Tuning a nanobody against a Fusobacterium FeoA protein

The target is a FeoA family protein from Fusobacterium, possibly a single domain of it: MYPLYFCKKNKKLIIKEVKGSKNNIEKCVSRGFIPGTEISIQREEGENLVVFLNSSYFILSKELAFFIFVEEVKES

The starting binder is a nanobody of 124 residues: QVQLQESGGGLVQPGGSLRLSCAASGRTFSRRVMGWFRQAPGKGREFVASISPSGSITDYTDSVKGRFTISRDNAKNTMYLQMNNLKPEDTATYYCARELGLSPDDPDDDDGHWGQGTQVTVSS

The site combines the target's N-terminal loop, including Tyr5 and Phe6, with helical residues Phe66 and Phe67, strand residues such as Ile41 and Glu44, and Lys19 in another loop. The nanobody meets it with its three binding loops, CDR1 to CDR3, and part of its framework. Numbering runs sequentially along each chain, without an antibody scheme. Nothing here is measured: structures and binding outcomes alike are computed.

The first trial puts aspartate in place of Ser52, a CDR2 residue that grazes the target's Phe66. Carrying it, the nanobody probably binds no differently from the starting design. Asp52 rests more fully against Phe66, but a carboxylate likely has little to offer an aromatic face. Ser52 stays.

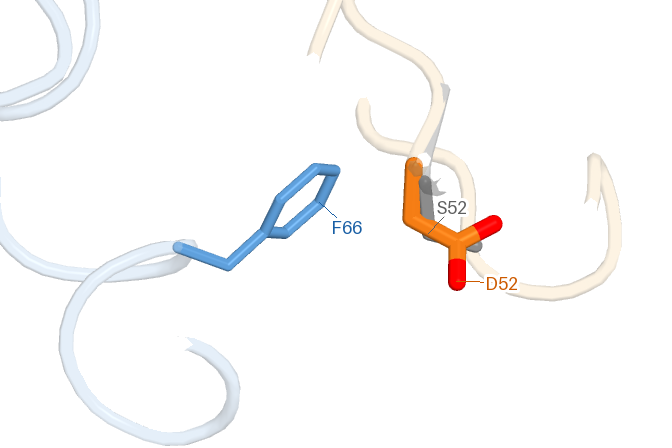
Aspartate in place of Ser52 near target Phe66, with the old side chain gray, the new one orange and target residues blue, as in all close-ups. Dashes in these pictures mark polar contacts in a single prediction; the description keeps to bonds found in a majority of the models.

Next comes phenylalanine in place of Ser50, which also lies in CDR2 and sits against the target's Phe66. Predicted affinity stands far below that of the starting design. No reliable binding arrangement emerges, suggesting that a space that fits serine cannot take a ring.

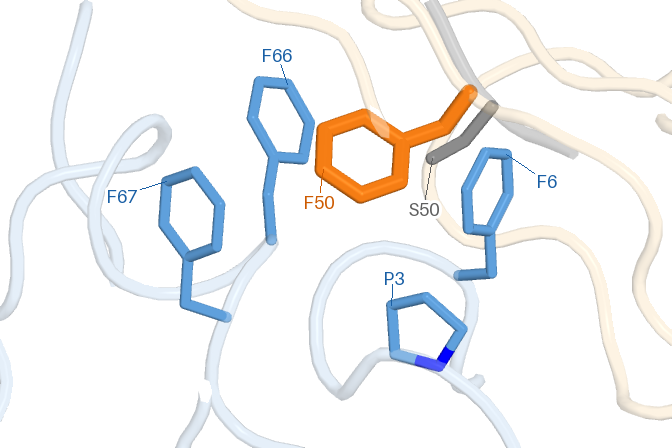
Phenylalanine in place of Ser50, with target Pro3, Phe6, Phe66 and Phe67.

In CDR3, aspartate goes in place of Arg98, which only brushes the target's Phe6. This leaves predicted binding about where it was. Asp98 is just as peripheral, but the loop rearranges: the binder's Leu100 trades Phe6, Cys7 and Lys8 for Ile41 and Glu44, and its Gly101 forms a backbone hydrogen bond with Phe6. Gains and losses may cancel, and Arg98 stays.

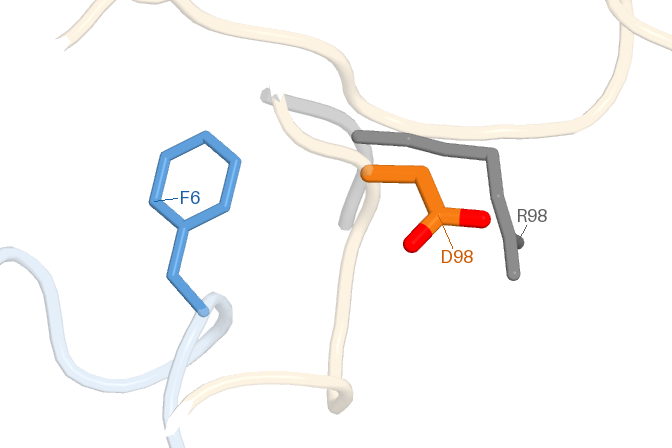
Aspartate in place of Arg98, with target Phe6.

The next model has methionine in place of Ala97, a CDR3 residue nestled against the target's Phe6. It appears to impair binding severely, and the complex cannot be placed with confidence. Alanine's methyl group probably fills what room there is.

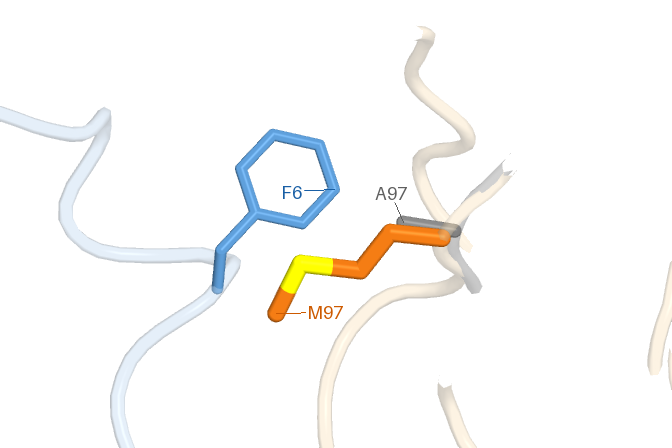
Methionine in place of Ala97, with target Phe6.

One trial pairs glycine in place of Ser52 with lysine in place of Ser103 in CDR3. These serines skim the target's Phe66 and Glu44, respectively. One would expect this variant to bind about as tightly as the starting design. Both contacts stay marginal, and Lys103 forms no salt bridge despite the nearby acid. Neither replacement is kept.

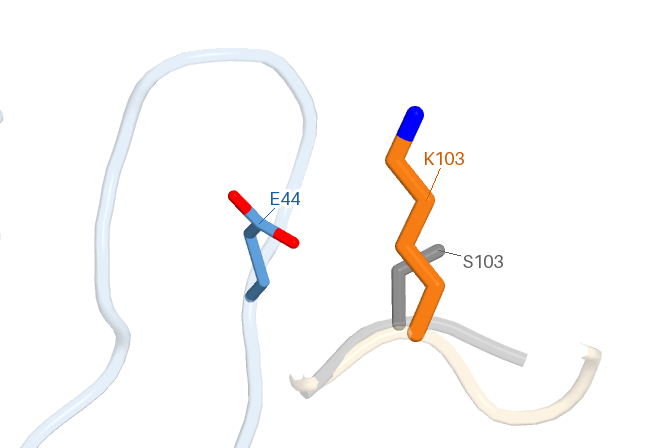
Lysine in place of Ser103, with target Glu44.

Another pair is isoleucine in place of Val33 in CDR1 and aspartate in place of Ile51 in CDR2. Val33 lies against the target's Tyr5, Phe6 and Phe66, while Ile51 hardly reaches Phe66. Carrying both, the binder is probably no stronger or weaker. Ile33 exchanges Phe6 for Lys62, and Asp51 remains peripheral. The binder's Tyr60 loses its hydrogen bond to the target's Lys19, and its Leu102 loses touch with Glu44. The changes seem to bring no net benefit, and both are dropped.

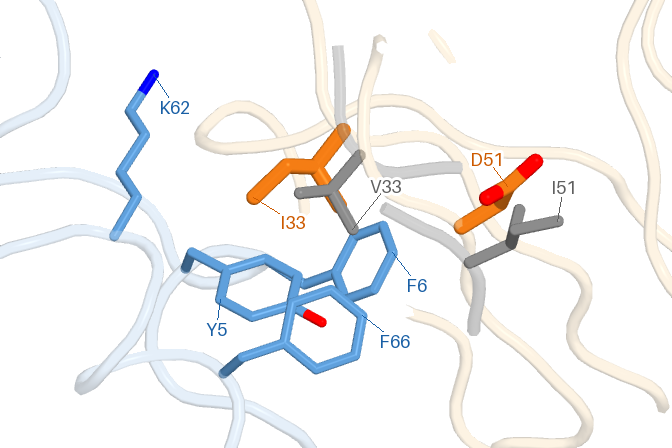
Isoleucine in place of Val33 and aspartate in place of Ile51, with target Tyr5, Phe6, Lys62 and Phe66.

Then comes tyrosine in place of Leu100, which lies in CDR3 along the target's Phe6, Cys7 and Lys8. Predicted affinity stands above that of the starting design. Tyr100 touches the same residues, so the gain may reflect a broad, flat ring covering this stretch better than a branched chain. This becomes the best design so far.

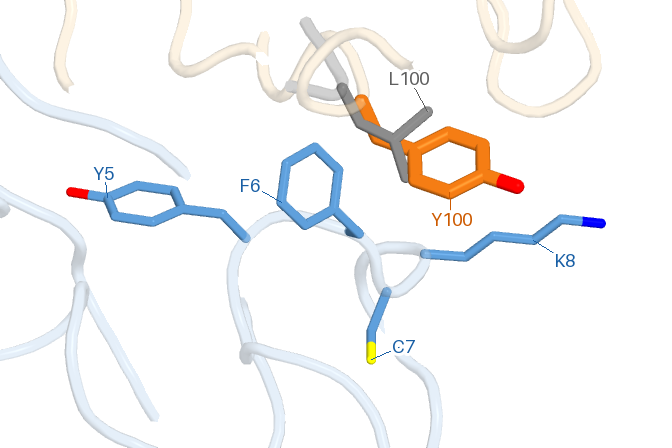
Tyrosine in place of Leu100, with target Tyr5, Phe6, Cys7 and Lys8.

On that background, lysine goes in place of Thr58 in CDR2 and tyrosine in place of Ala97. Thr58 grazes the target's Phe66 and Phe67, and Ala97 meets Phe6. The pair shifts predicted binding sharply for the worse, leaving no dependable model of the complex. Crowding at position 97 would fit the methionine result, though Lys58 may contribute.

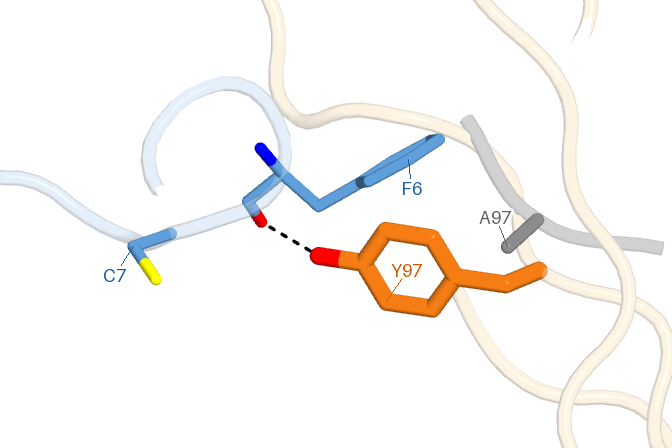
Tyrosine in place of Ala97, with target Phe6 and Cys7.

Next to be modeled is alanine in place of Gly35, a CDR1 residue just within reach of the target's Phe6. It appears to impair binding. Ala35 now presses on Phe6, and the binder's Phe37 picks up Pro3, so added contact alone is no guarantee. Even a methyl group may keep Phe6 from seating comfortably.

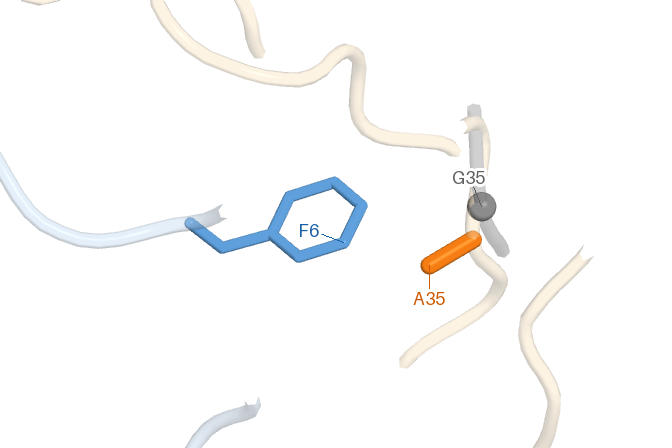
Alanine in place of Gly35, with target Phe6.

The same spot beside Phe6 is tried with arginine in place of Gly35. One would expect this variant to bind far more weakly than the best design so far. Its position on the target is uncertain, as might follow from forcing a long, charged side chain into a tight, nonpolar space. Gly35 stays.

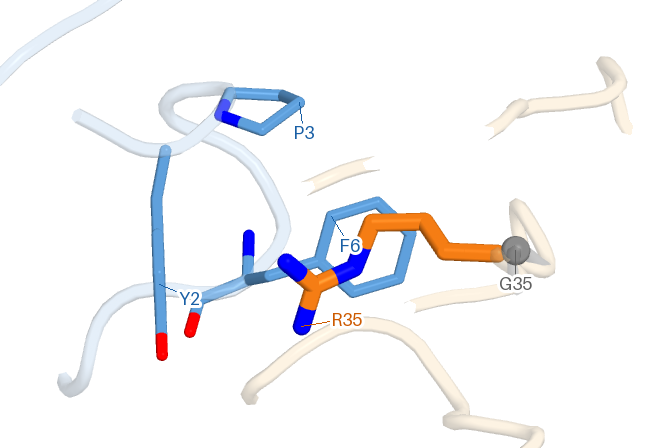
Arginine in place of Gly35, laid onto the earlier design's pose, with target Tyr2, Pro3 and Phe6.

Now tyrosine goes in place of Arg98, on the fringe of the target's Phe6, and isoleucine in place of Glu99. That CDR3 glutamate rests on the target's Tyr5 and forms a salt bridge with Lys62, but also sits near the like-charged Glu44. Carrying both replacements, the binder is probably much weaker. No trustworthy arrangement is found; the new shapes may distort the loop, but neither can be singled out.

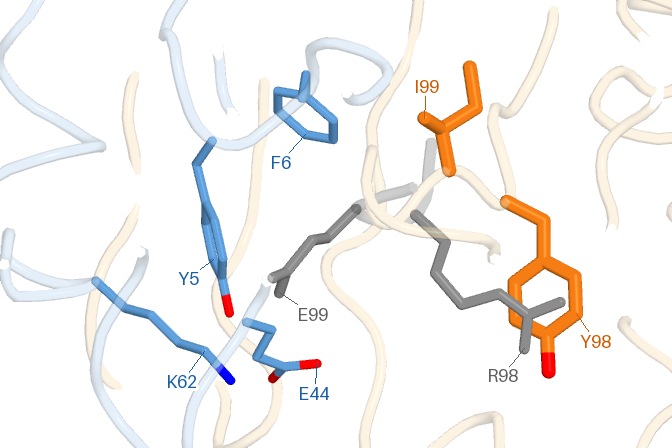
Tyrosine in place of Arg98 and isoleucine in place of Glu99, with target Tyr5, Phe6, Glu44 and Lys62.

Back in CDR2, arginine goes in place of Asp59, which forms a salt bridge with the target's Lys19 and lies against Phe66 and Phe67. Predicted affinity stands below that of the best design so far. Arg59 keeps the aromatic contacts and hydrogen bonds to the backbone of Lys19, while the binder's Tyr60 loses its own bond there. The binder's Asp62 takes over the salt bridge, which apparently does not make up for putting one positive charge beside another.

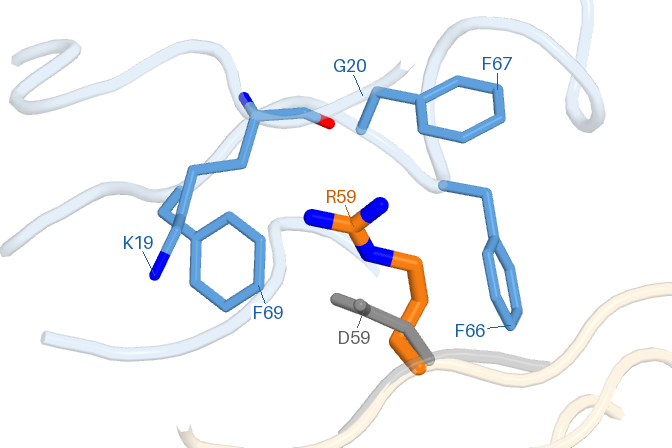
Arginine in place of Asp59, with target Lys19, Gly20, Phe66, Phe67 and Phe69.

The following trial combines arginine in place of Ser52, at the edge of the target's Phe66, with aspartate in place of Pro104, a CDR3 residue with no steady target contact. Together they shift predicted binding very unfavorably, and no convincing complex emerges. Arginine may be too large where smaller residues are tolerated, or losing proline may loosen CDR3.

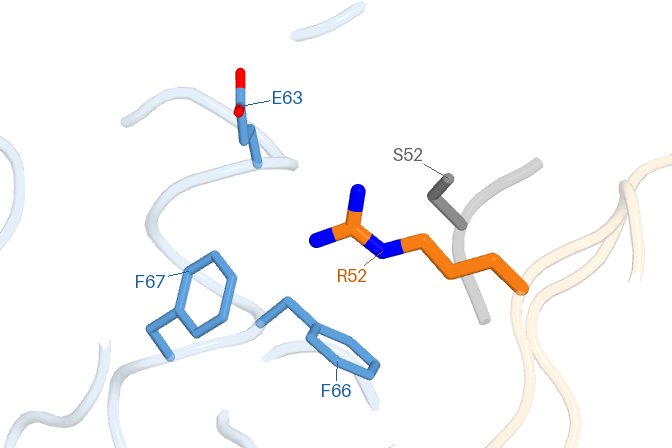
Arginine in place of Ser52, with target Glu63, Phe66 and Phe67.

Modeled next is tyrosine in place of Glu99, the residue beside the target's Tyr5, Glu44 and Lys62. It appears to impair binding greatly. Without a reliable structure the cause is open, but the ring may be too bulky for this part of the loop.

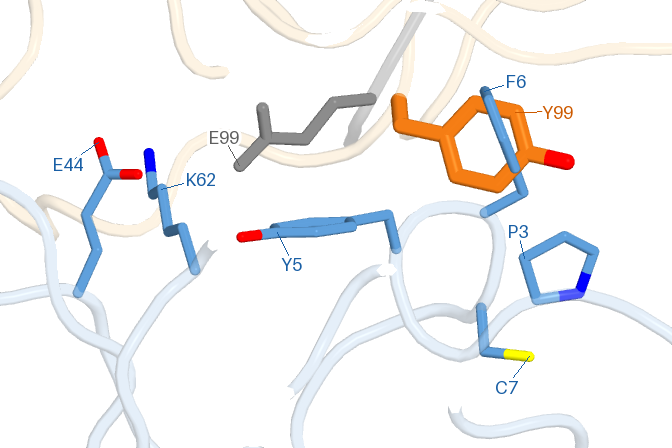
Tyrosine in place of Glu99, laid onto the earlier design's pose, with target residues including Tyr5, Phe6, Glu44 and Lys62.

Further along CDR3, leucine goes in place of Gly101, which makes no lasting contact with the target. One would expect this variant to bind about as tightly as the best design so far. Leu101 finds no partner either, so its added surface likely goes unused. Gly101 stays.

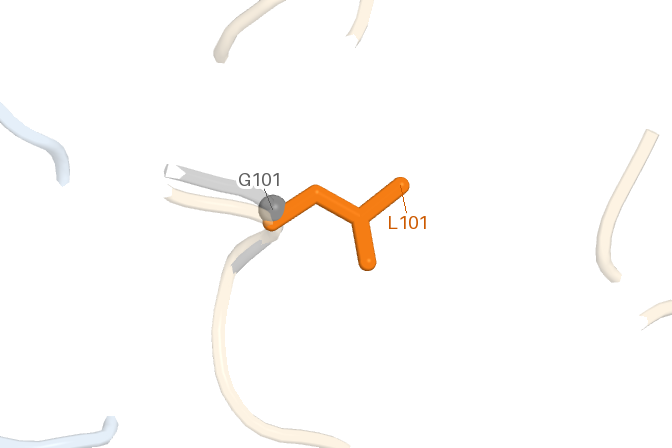
Leucine in place of Gly101, with no target residue close enough to draw.

Proline then goes in place of Tyr100, which covers the target's Phe6, Cys7 and Lys8, together with isoleucine in place of Pro104, which has no steady partner. Carrying these, the binder is probably weaker than the best design so far. Pro100 retains only Phe6, and Ile104 stays clear of the target. Lost coverage is a plausible cause, although either replacement could alter the loop's shape.

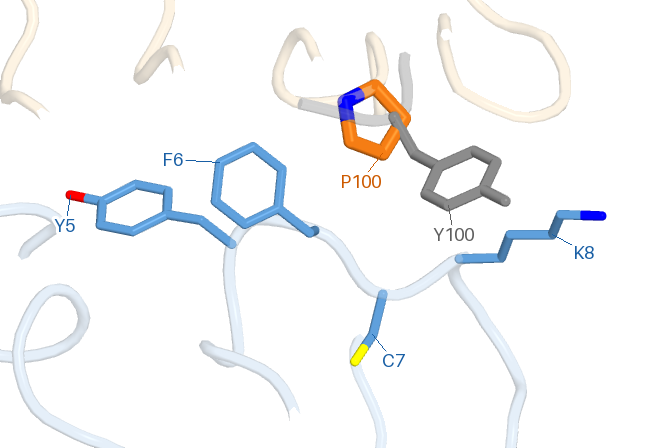
Proline in place of Tyr100, with target Tyr5, Phe6, Cys7 and Lys8.

The next trial joins leucine in place of Ile57, which lies in CDR2 against the target's Glu63, Phe66 and Phe67, with glycine in place of Glu99, near Tyr5, Glu44 and Lys62. Predicted affinity stands above that of the best design so far. Leu57 keeps the same partners, while Gly99 only brushes Tyr5 and Phe6, giving up both the salt bridge and the like-charge encounter. The binder's Leu102 now reaches Tyr5 and Leu49, and its Arg32 loses a salt bridge with Glu44 but escapes Lys62's positive charge. Glycine may let CDR3 settle closer, though the credit cannot be divided. Both replacements are carried forward.

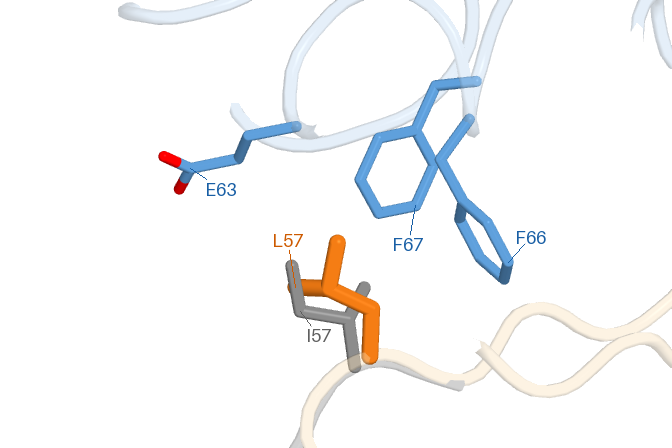
Leucine in place of Ile57, with target Glu63, Phe66 and Phe67.

Tyrosine then goes in place of Leu102, which touches the target's Tyr5, Lys9, Ile41, Glu44 and Leu49 and shares a backbone hydrogen bond with Glu44. This shifts predicted binding strongly in the binder's favor. Tyr102 keeps that bond and most of the packing, trades Leu49 for Arg43, and adds hydrogen bonds to the backbone of Leu4, Tyr5 and Cys7. Its ring seems to fill the space while its hydroxyl reaches polar groups that leucine cannot satisfy. This is now the best design so far.

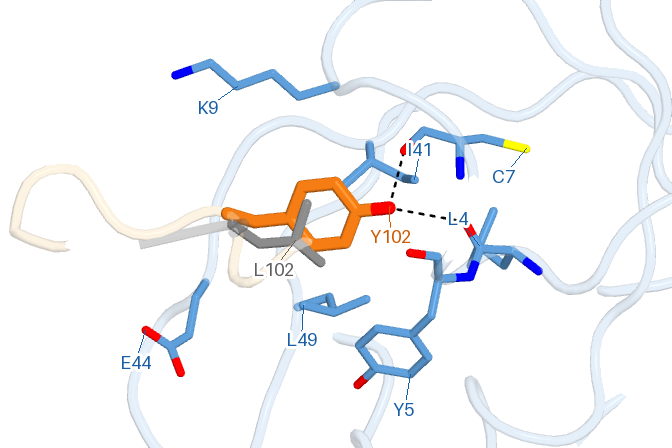
Tyrosine in place of Leu102, with target Leu4, Tyr5, Cys7, Lys9, Ile41, Glu44 and Leu49.

Another model has lysine in place of Arg98, still at the margin of the target's Phe6. It appears to impair binding. Lys98 is equally marginal, but the binder's Tyr102 loses its hydrogen bond to Leu4 while gaining contact with Leu49, and its Asp110 forms a salt bridge with Lys8. The effect may travel through the loop, though the contacts do not clearly explain it, especially as aspartate was tolerated here in the starting design. Arg98 stays.

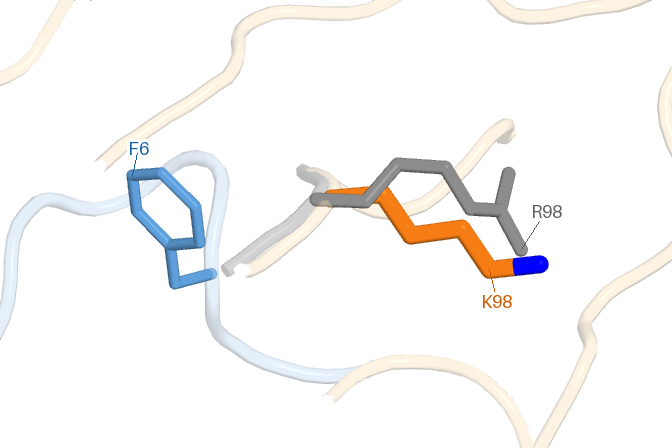
Lysine in place of Arg98, with target Phe6.

The best design overall carries Leu57, Gly99, Tyr100 and Tyr102. It is predicted to bind far better than the start, with a confidently modeled interface: QVQLQESGGGLVQPGGSLRLSCAASGRTFSRRVMGWFRQAPGKGREFVASISPSGSLTDYTDSVKGRFTISRDNAKNTMYLQMNNLKPEDTATYYCARGYGYSPDDPDDDDGHWGQGTQVTVSS

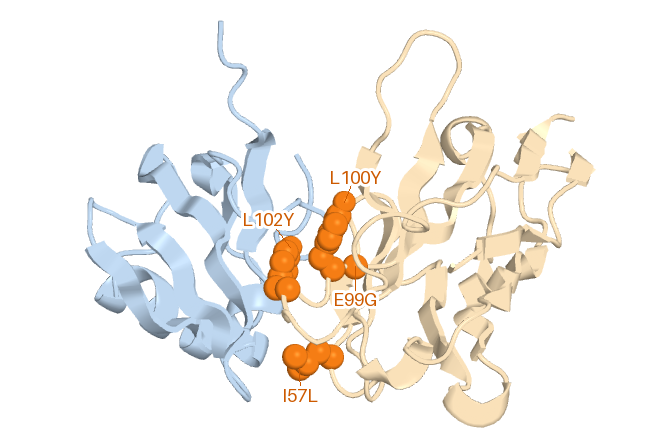
The whole final complex, with the target pale blue, the binder pale orange and side chains that differ from the start as orange spheres.

For this target, the predictions favor CDR3 tyrosines along the N-terminal loop. Tyr100 covers the target's Phe6 through Lys8 and shares a backbone hydrogen bond with Tyr5. Tyr102, the largest single gain, links that loop's backbone to the strand region around Ile41 and Glu44. Glycine at binder position 99 suits this arrangement, though it was tested only alongside Leu57.

Around the target's aromatic residues, the predictions favor a close, mostly nonpolar fit. The binder's Val33 and Leu57 lie against Phe66, and its framework residues Phe37, Phe47 and Trp114, never varied here, together cover Tyr2, Pro3, Phe6 and Phe69. Binder positions 35, 50 and 97 do best small, as glycine, serine and alanine, and an acid at 59 suits the target's Lys19. What the predictions discourage is added bulk at those small positions, a large ring at 99, arginine at 59, and assuming that a conservative replacement at 98 leaves the rest of CDR3 undisturbed.